# Shaping a minibinder against a Protocadherin Fat 4 cadherin domain

The target is a cadherin domain of human Protocadherin Fat 4.

Target sequence: VSKLYYFEISEAAPKGTIVGEVFASDRDLGTDGEVHYLIFGNSRKKGFQINKKTGQIYVSGILDREKEERVSLKVLAKNFGSIRGADIDEVTVNVTVLDANDPPIF

Starting binder sequence: SENIAFAKYLIRRTKIDLKRYKRMLKRNIRMLKKSSSKKDIKYLKLMIRLYKNKIKNSKDDIKIMKRILREMLQ

Here is the predicted structure of the unmutated complex.
Amino acid sequence: VSKLYYFEISEAAPKGTIVGEVFASDRDLGTDGEVHYLIFGNSRKKGFQINKKTGQIYVSGILDREKEERVSLKVLAKNFGSIRGADIDEVTVNVTVLDANDPPIF
Amino acid sequence: SENIAFAKYLIRRTKIDLKRYKRMLKRNIRMLKKSSSKKDIKYLKLMIRLYKNKIKNSKDDIKIMKRILREMLQ
């Protein structure tokens, strides 16, 4: 079962700003695993990247709200150390890019 | 791109692991044939089952990651 995440970020957010964090599925809580994350699919480099080891999603380029207000990112989580569960999870992350004059809604 | 290179790395690393699991499976089967200890036989049967599952899962993971890589290259 895929996990689904929702985050918001200002289009004025500088490069490096943390948008949010994803986690491998609960079946991968074996703690001995080495989990790697990547963004894939048709969501290409749309101003976001993911830390390969932590699952933190961050701003990596200029965000253009007028071109794309709601960004859908597909994330692969591959667990190399799991001995009992599924080794791959697919995660969907929906990011709403807010107008620079509108603060994020928490 | 860096994401494409990383996807290729994940596939390559999984293939390396798959080869290791196949070697470990063969090793455990050989050890089982030579074992007379009840404790050792129980342990080896469990390890054989584990490595068979890891081989199957690794093959499935490679298929999934290759599909993902093809999507990234479109």

All structures and binding changes described here are computational predictions rather than experimental observations.

## Helix 1 and the surface around target His36 and Phe80

Design 1 changes binder Phe6 to His in helix 1, where the phenyl ring rests against target His36, Leu38 and Lys52. In predicted binding, the variant is improved, and it becomes the current lead. His6 still lies against target His36 and Lys52 and adds a hydrogen bond to His36. The likely advantage is that imidazole keeps a flat ring for packing while giving the target histidine a polar partner.

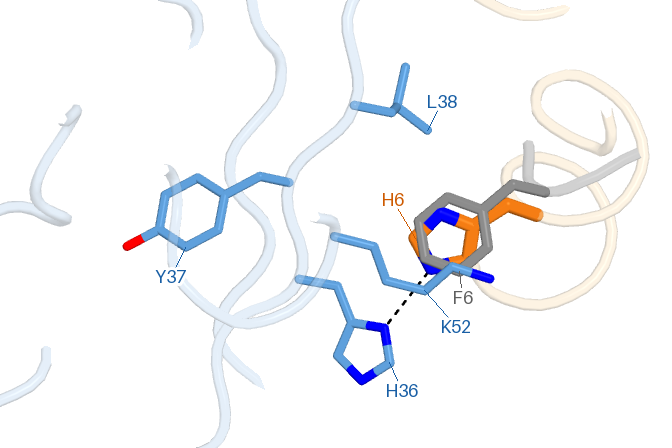
Binder Phe6 to His, with the old side chain in gray, the new one in orange and target His36, Tyr37, Leu38 and Lys52 in blue. Dashes in these pictures mark polar contacts in a single prediction; the discussion ignores those that don't recur across predictions.

Design 2 changes Arg13 to Val and Thr14 to Asp. Binder Arg13 forms a salt bridge with target Glu34 and leans on Phe80, while binder Thr14 touches target Lys78. Carrying both replacements, the binder is predicted to be far weaker than the current lead, which stays. It cannot be placed reliably on the target, so its new contacts are unknown. Valine has neither the charge nor the reach of arginine, and aspartate favors helices poorly, so either replacement could be responsible.

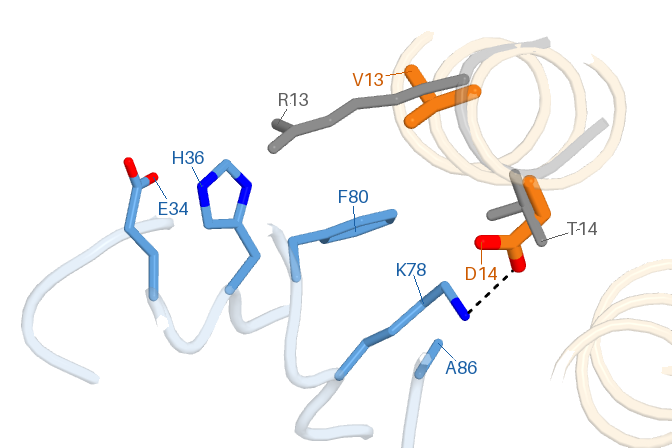
Binder Arg13 to Val and Thr14 to Asp, with target Glu34, His36, Lys78 and Phe80.

## Both helices along the target's strands

Design 3 changes Leu10 to Ile and, in helix 2, Asp61 to Val. Leu10 sits against target His36 and Phe80, and Asp61 pairs with target Lys78 and touches Ile88. With these replacements, the modelled interaction is essentially undisturbed in strength, and neither is kept. Ile10 meets target Lys78 and Phe80, and Val61 meets target Lys78 and Ile88. Nonpolar packing, together with new contacts such as binder Tyr9 on target His36, may offset the lost salt bridge.

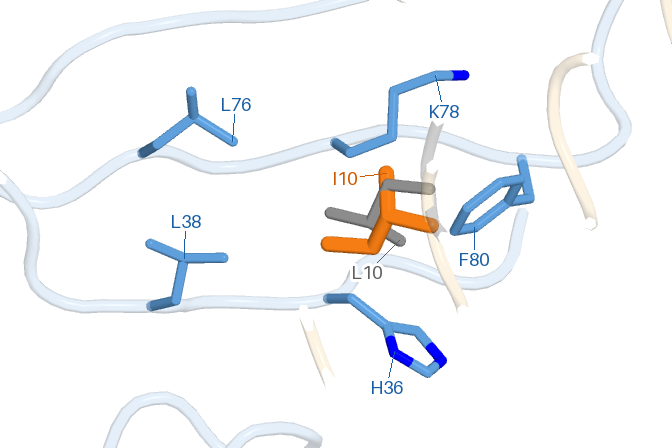
Binder Leu10 to Ile, with target His36, Leu38, Leu76, Lys78 and Phe80.

Design 4 changes Asn28 to His in helix 1 and Met65 to Leu in helix 2. Asn28 has no lasting target contact, and Met65 touches target Ile88. The predicted effect on binding is a slight improvement, and both replacements enter the current lead. His28 stays out of contact, while Leu65 spans target Leu76 and Ile88. Binder Ile68 loses target Leu76, and binder Met72 gains target Arg44. Branched leucine may fit this hydrophobic patch better, although its effect is not isolated.

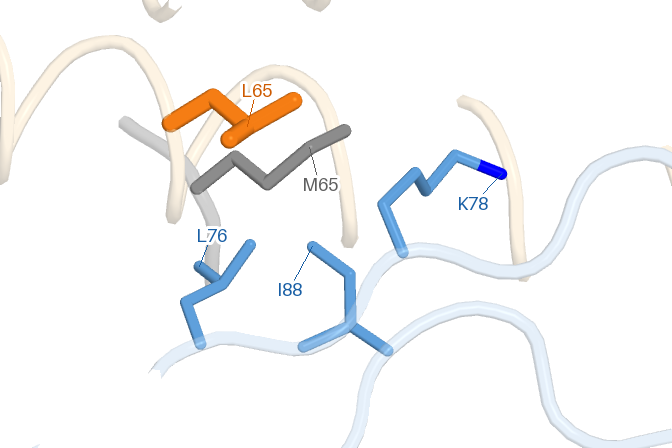
Binder Met65 to Leu, with target Leu76, Lys78 and Ile88.

Design 5 changes His6 to Phe and Met72 to Tyr. His6 hydrogen bonds to target His36 and here also touches Leu38 and Lys52. Met72, near the end of helix 2, lies against target Arg44. The pair leaves the binder's predicted hold about as it was, and the current lead stands. Phe6 keeps the packing without the hydrogen bond, while Tyr72 stays on target Arg44 and bonds to the backbone of Ile39. That bond, and a new one from binder Arg13 to target His36, may compensate for removing the histidine.

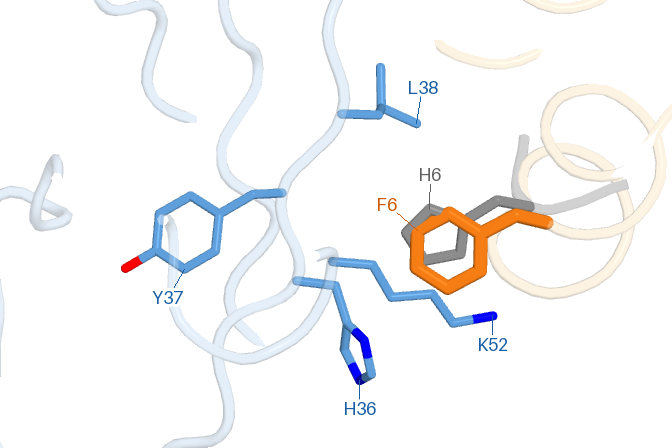
Binder His6 to Phe, with target His36, Tyr37, Leu38 and Lys52.

## The interface edges and the binder's outer surface

Design 6 changes Leu44 to Asn, Leu50 to Gln, Asn57 to Ser and Ser58 to Thr, all in helix 2. Leu50 touches target loop residues Ile83 and Arg84, Asn57 touches target Asp87, and the other two have no regular target partner. Following these replacements, predicted binding is slightly enhanced, and all four are carried forward. Gln50 retains target Ile83, Thr58 grazes target Asp87, and Asn44 and Ser57 make no consistent contact in this model. These contacts do not explain the gain.

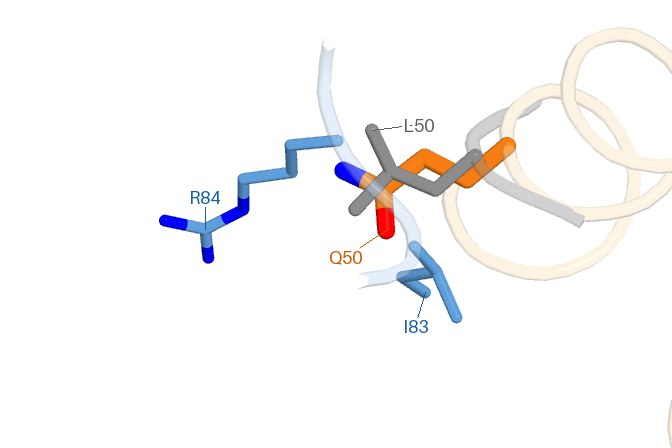
Binder Leu50 to Gln, with target Ile83 and Arg84.

Design 7 changes His6 to Phe and Ile16 to Arg in helix 1. His6 bonds to target His36 and touches Lys52, whereas Ile16 does not engage the target. In computed binding, the variant is about unchanged, and it is set aside. Phe6 covers target His36, Leu38 and Lys52, and Arg16 finds no partner. Binder Asn3 and Lys54 lose their bonds to the backbone of target Ile39 and Ser82, respectively. As in design 5, binder Arg13 gains a hydrogen bond to target His36, which may cushion the loss of His6.

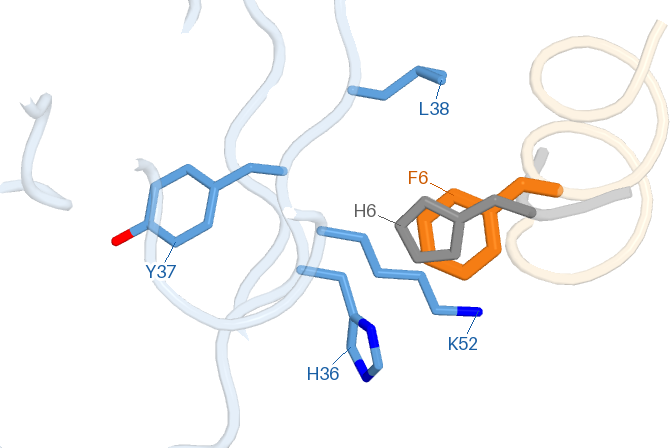
Binder His6 to Phe, beside target His36, Tyr37, Leu38 and Lys52.

Design 8 combines Ile16 to Arg with Asp60 to Asn in helix 2. Neither original residue is in steady contact with the target. Carrying this pair, the binder is predicted to be slightly stronger, and it becomes the current lead. The new side chains also stay clear of the target, so contacts offer no explanation. Both replacements make the binder more positive, and an indirect electrostatic effect is possible.

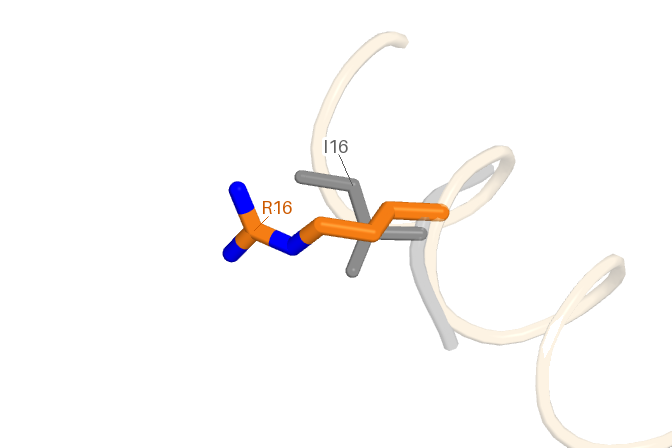
Binder Ile16 to Arg, with no target residue near enough to be drawn.

Design 9 changes Lys8 to Arg in helix 1 and Tyr43 to Glu in helix 2, again at positions without lasting target contacts. Due to these replacements, the modelled interaction is slightly reinforced, and both join the current lead. Neither Arg8 nor Glu43 engages the target. Both residues are comfortable on exposed helices and might support the fold, but that is conjecture.

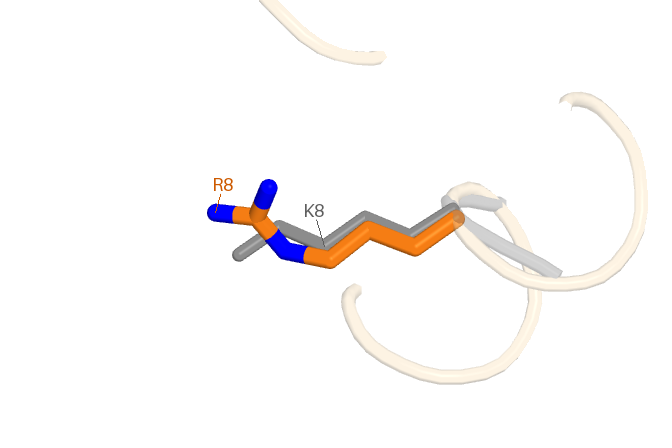
Binder Lys8 to Arg, with no target residue close enough to appear.

## The target's Ile83 loop and the neighboring strands

Design 10 changes Ala7 to Glu in helix 1 and Lys54 to Met in helix 2. Ala7 just brushes target Leu38. Lys54 bonds to the backbone of target Ser82 and Gly85, lies along Ile83 and forms a salt bridge with Asp87. The predicted effect on binding is a large impairment, and the current lead is retained. No trustworthy bound arrangement emerges. Methionine cannot reproduce lysine's polar interactions with the loop, and glutamate would put a larger, charged group beside target Leu38. Either could account for the loss.

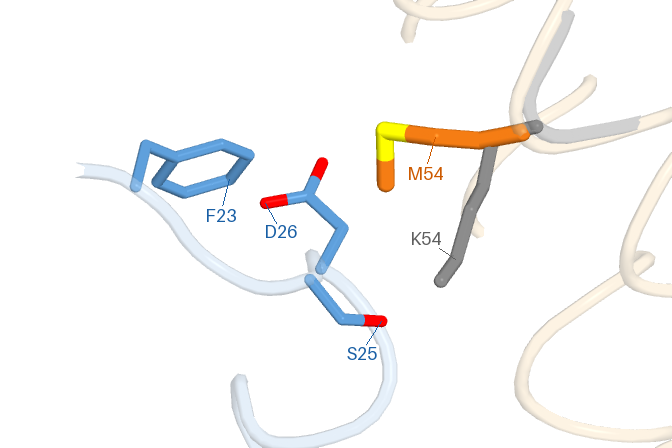
Binder Lys54 to Met, with the old binder overlaid on the new pose and target Phe23, Ser25 and Asp26 drawn.

Design 11 changes Arg16 to Ile and Gln50 to Leu, restoring two starting residues. Arg16 has no target partner, and Gln50 rests on target Ile83. These replacements leave the expected hold much as it was, so the current lead keeps Arg16 and Gln50. Ile16 makes no steady contact, and Leu50 only skims target Ile83 and Arg84. Elsewhere, binder Ser1 gains a hydrogen bond to target Arg44, while binder Ser57 loses one that it makes to target Asp87 in the current lead. Such small shifts may cancel.

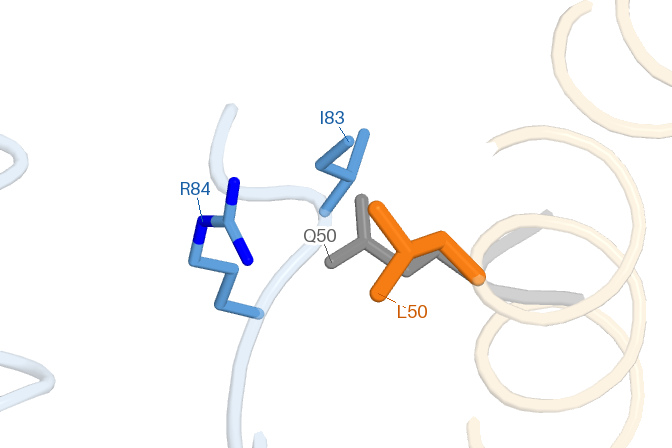
Binder Gln50 to Leu, with target Ile83 and Arg84.

Design 12 changes Thr14 to Tyr and Leu73 to Ala. Thr14 touches target Lys78, and Leu73, at the end of helix 2, has no persistent target contact. Following these replacements, predicted binding is greatly reduced, and both are dropped. The model finds no dependable placement for the binder. Tyrosine may be too bulky beside target Lys78, or alanine may weaken the binder's own packing. Design 2 also alters Thr14 and fares badly, which casts suspicion on this position without isolating it.

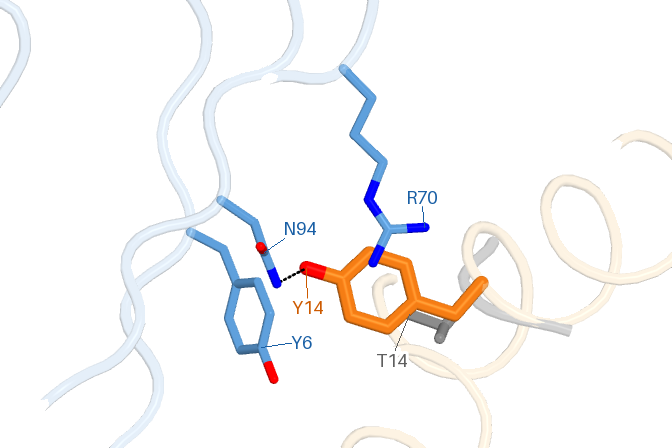
Binder Thr14 to Tyr, with the old binder overlaid on the new pose and target Tyr6, Arg70 and Asn94 drawn.

Design 13 changes Gln50 to Leu and Ser57 to Asn. Gln50 touches target Ile83, and Ser57 hydrogen bonds to target Asp87. In predicted binding, the variant is essentially unchanged, and it is not adopted. Leu50 keeps the contact with target Ile83, while Asn57 only grazes target Gly85 and Ala86. The serine's bond may be worth little, or a new salt bridge between binder Glu2 and target Lys52 may make up for it.

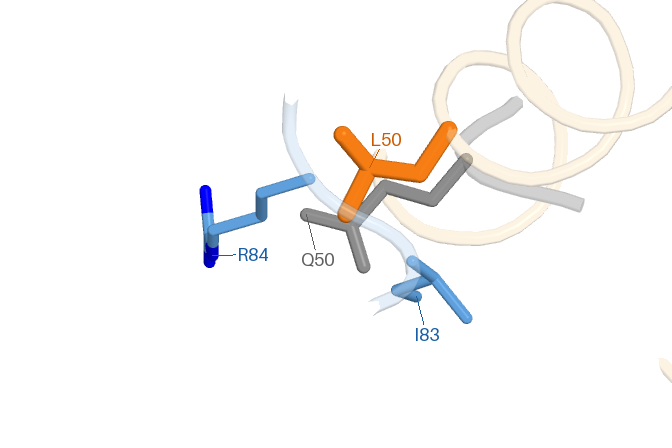
Binder Gln50 to Leu, beside target Ile83 and Arg84.

Design 14 changes Thr58 to Arg and Ile68 to Tyr in helix 2. Thr58 lightly contacts target Asp87, and Ile68 nestles against target Phe40 and Leu76. Carrying these replacements, the binder is probably weaker in the model, and the current lead stays. Arg58 forms a salt bridge with target Asp87 but approaches the positive Lys78. Tyr68 spreads over target Leu38, Ile39, Phe40, Lys74 and Leu76 and bonds to Glu90. Meanwhile, binder Arg67 comes close to target Lys74, and binder Asn3, Thr14 and Gln50 lose contacts. Charge repulsion and a fit shifted by the larger ring may outweigh the added interactions.

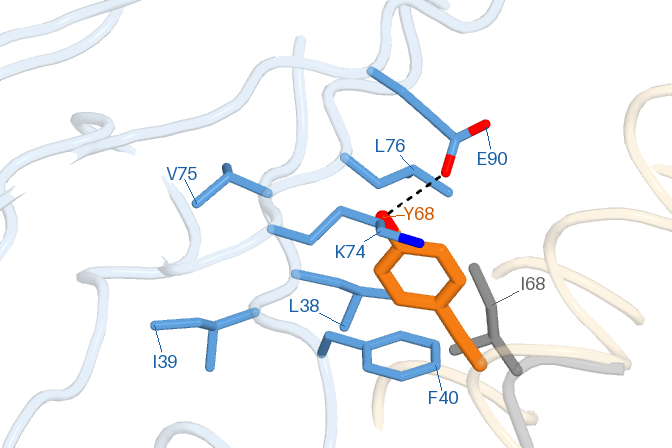
Binder Ile68 to Tyr, with target Leu38, Ile39, Phe40, Lys74, Leu76 and Glu90.

Design 15 changes Gln50 to Leu and Ser57 to Arg, at the positions touching target Ile83 and bonding to target Asp87, respectively. With this pair, the computed strength of the interaction is largely undisturbed, and neither replacement is kept. Leu50 lies against target Ile83 and Arg84. Arg57 pairs with target Asp87 and bonds to the backbone of Ile83 and Gly85. However, binder Lys54 loses its bond to target Ser82, and binder Thr14 leaves target Lys78. The arginine may partly compete with Lys54 for the same loop.

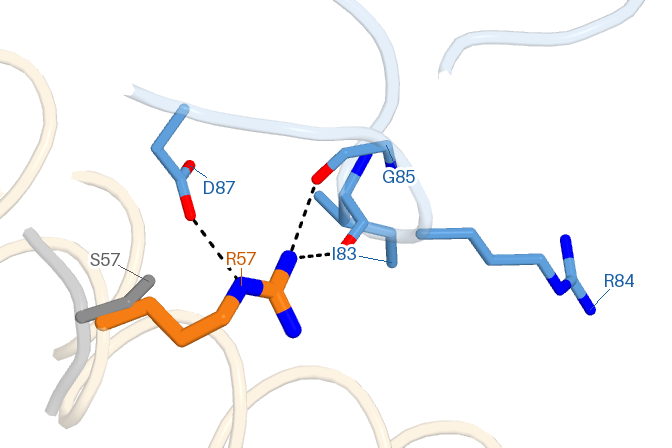
Binder Ser57 to Arg, with target Ile83, Arg84, Gly85 and Asp87.

## The interface as a whole

The best binder overall is design 9. It carries Phe6 to His, Lys8 to Arg, Ile16 to Arg, Asn28 to His, Tyr43 to Glu, Leu44 to Asn, Leu50 to Gln, Asn57 to Ser, Ser58 to Thr, Asp60 to Asn and Met65 to Leu. Although most steps are slight, its predicted binding is far better than that of the starting binder, and its interface is modelled with moderate confidence.

Final binder sequence: SENIAHARYLIRRTKRDLKRYKRMLKRHIRMLKKSSSKKDIKENKLMIRQYKNKIKSTKNDIKILKRILREMLQ

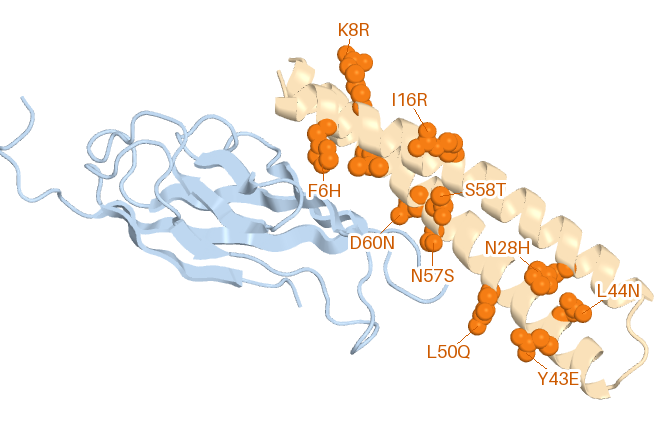
The whole final complex, with the target in pale blue, the binder in pale orange and side chains that differ from the start as orange spheres.

On binder helix 1, the predictions favor a hydrogen-bonding ring at position 6, facing target His36. Histidine there is the only gain traced to a single replacement, though phenylalanine does about as well when certain other changes accompany it. The favored design also keeps Asn3 bonded to the backbone of target Ile39, an aliphatic residue at 10 against target Phe80, Arg13 paired with target Glu34 and the small, neutral Thr14 beside target Lys78.

On binder helix 2, the predictions favor keeping Lys54, whose long, positive side chain reaches both the target loop's backbone and Asp87. Binder Tyr51 and Gln50, with Tyr21 from helix 1, surround target Ile83. Further along, hydrophobic Ile64, Leu65, Ile68 and Met72 cover target Ile88, Leu76, Phe40 and Leu38, flanked by salt bridges from binder Asp61 to target Lys78 and from binder Arg67 to target Glu90. Binder positions 50 and 57 appear tolerant, as do 61 and 72 on thinner evidence.

The predictions argue against removing the binder's positive charge at 13 or 54, placing an acid at 7, placing an acid or a large ring at 14, or trimming Leu73. Less firmly, they disfavor arginine at 58 together with tyrosine at 68. Each warning comes from paired replacements, so it applies most securely to the combination tried.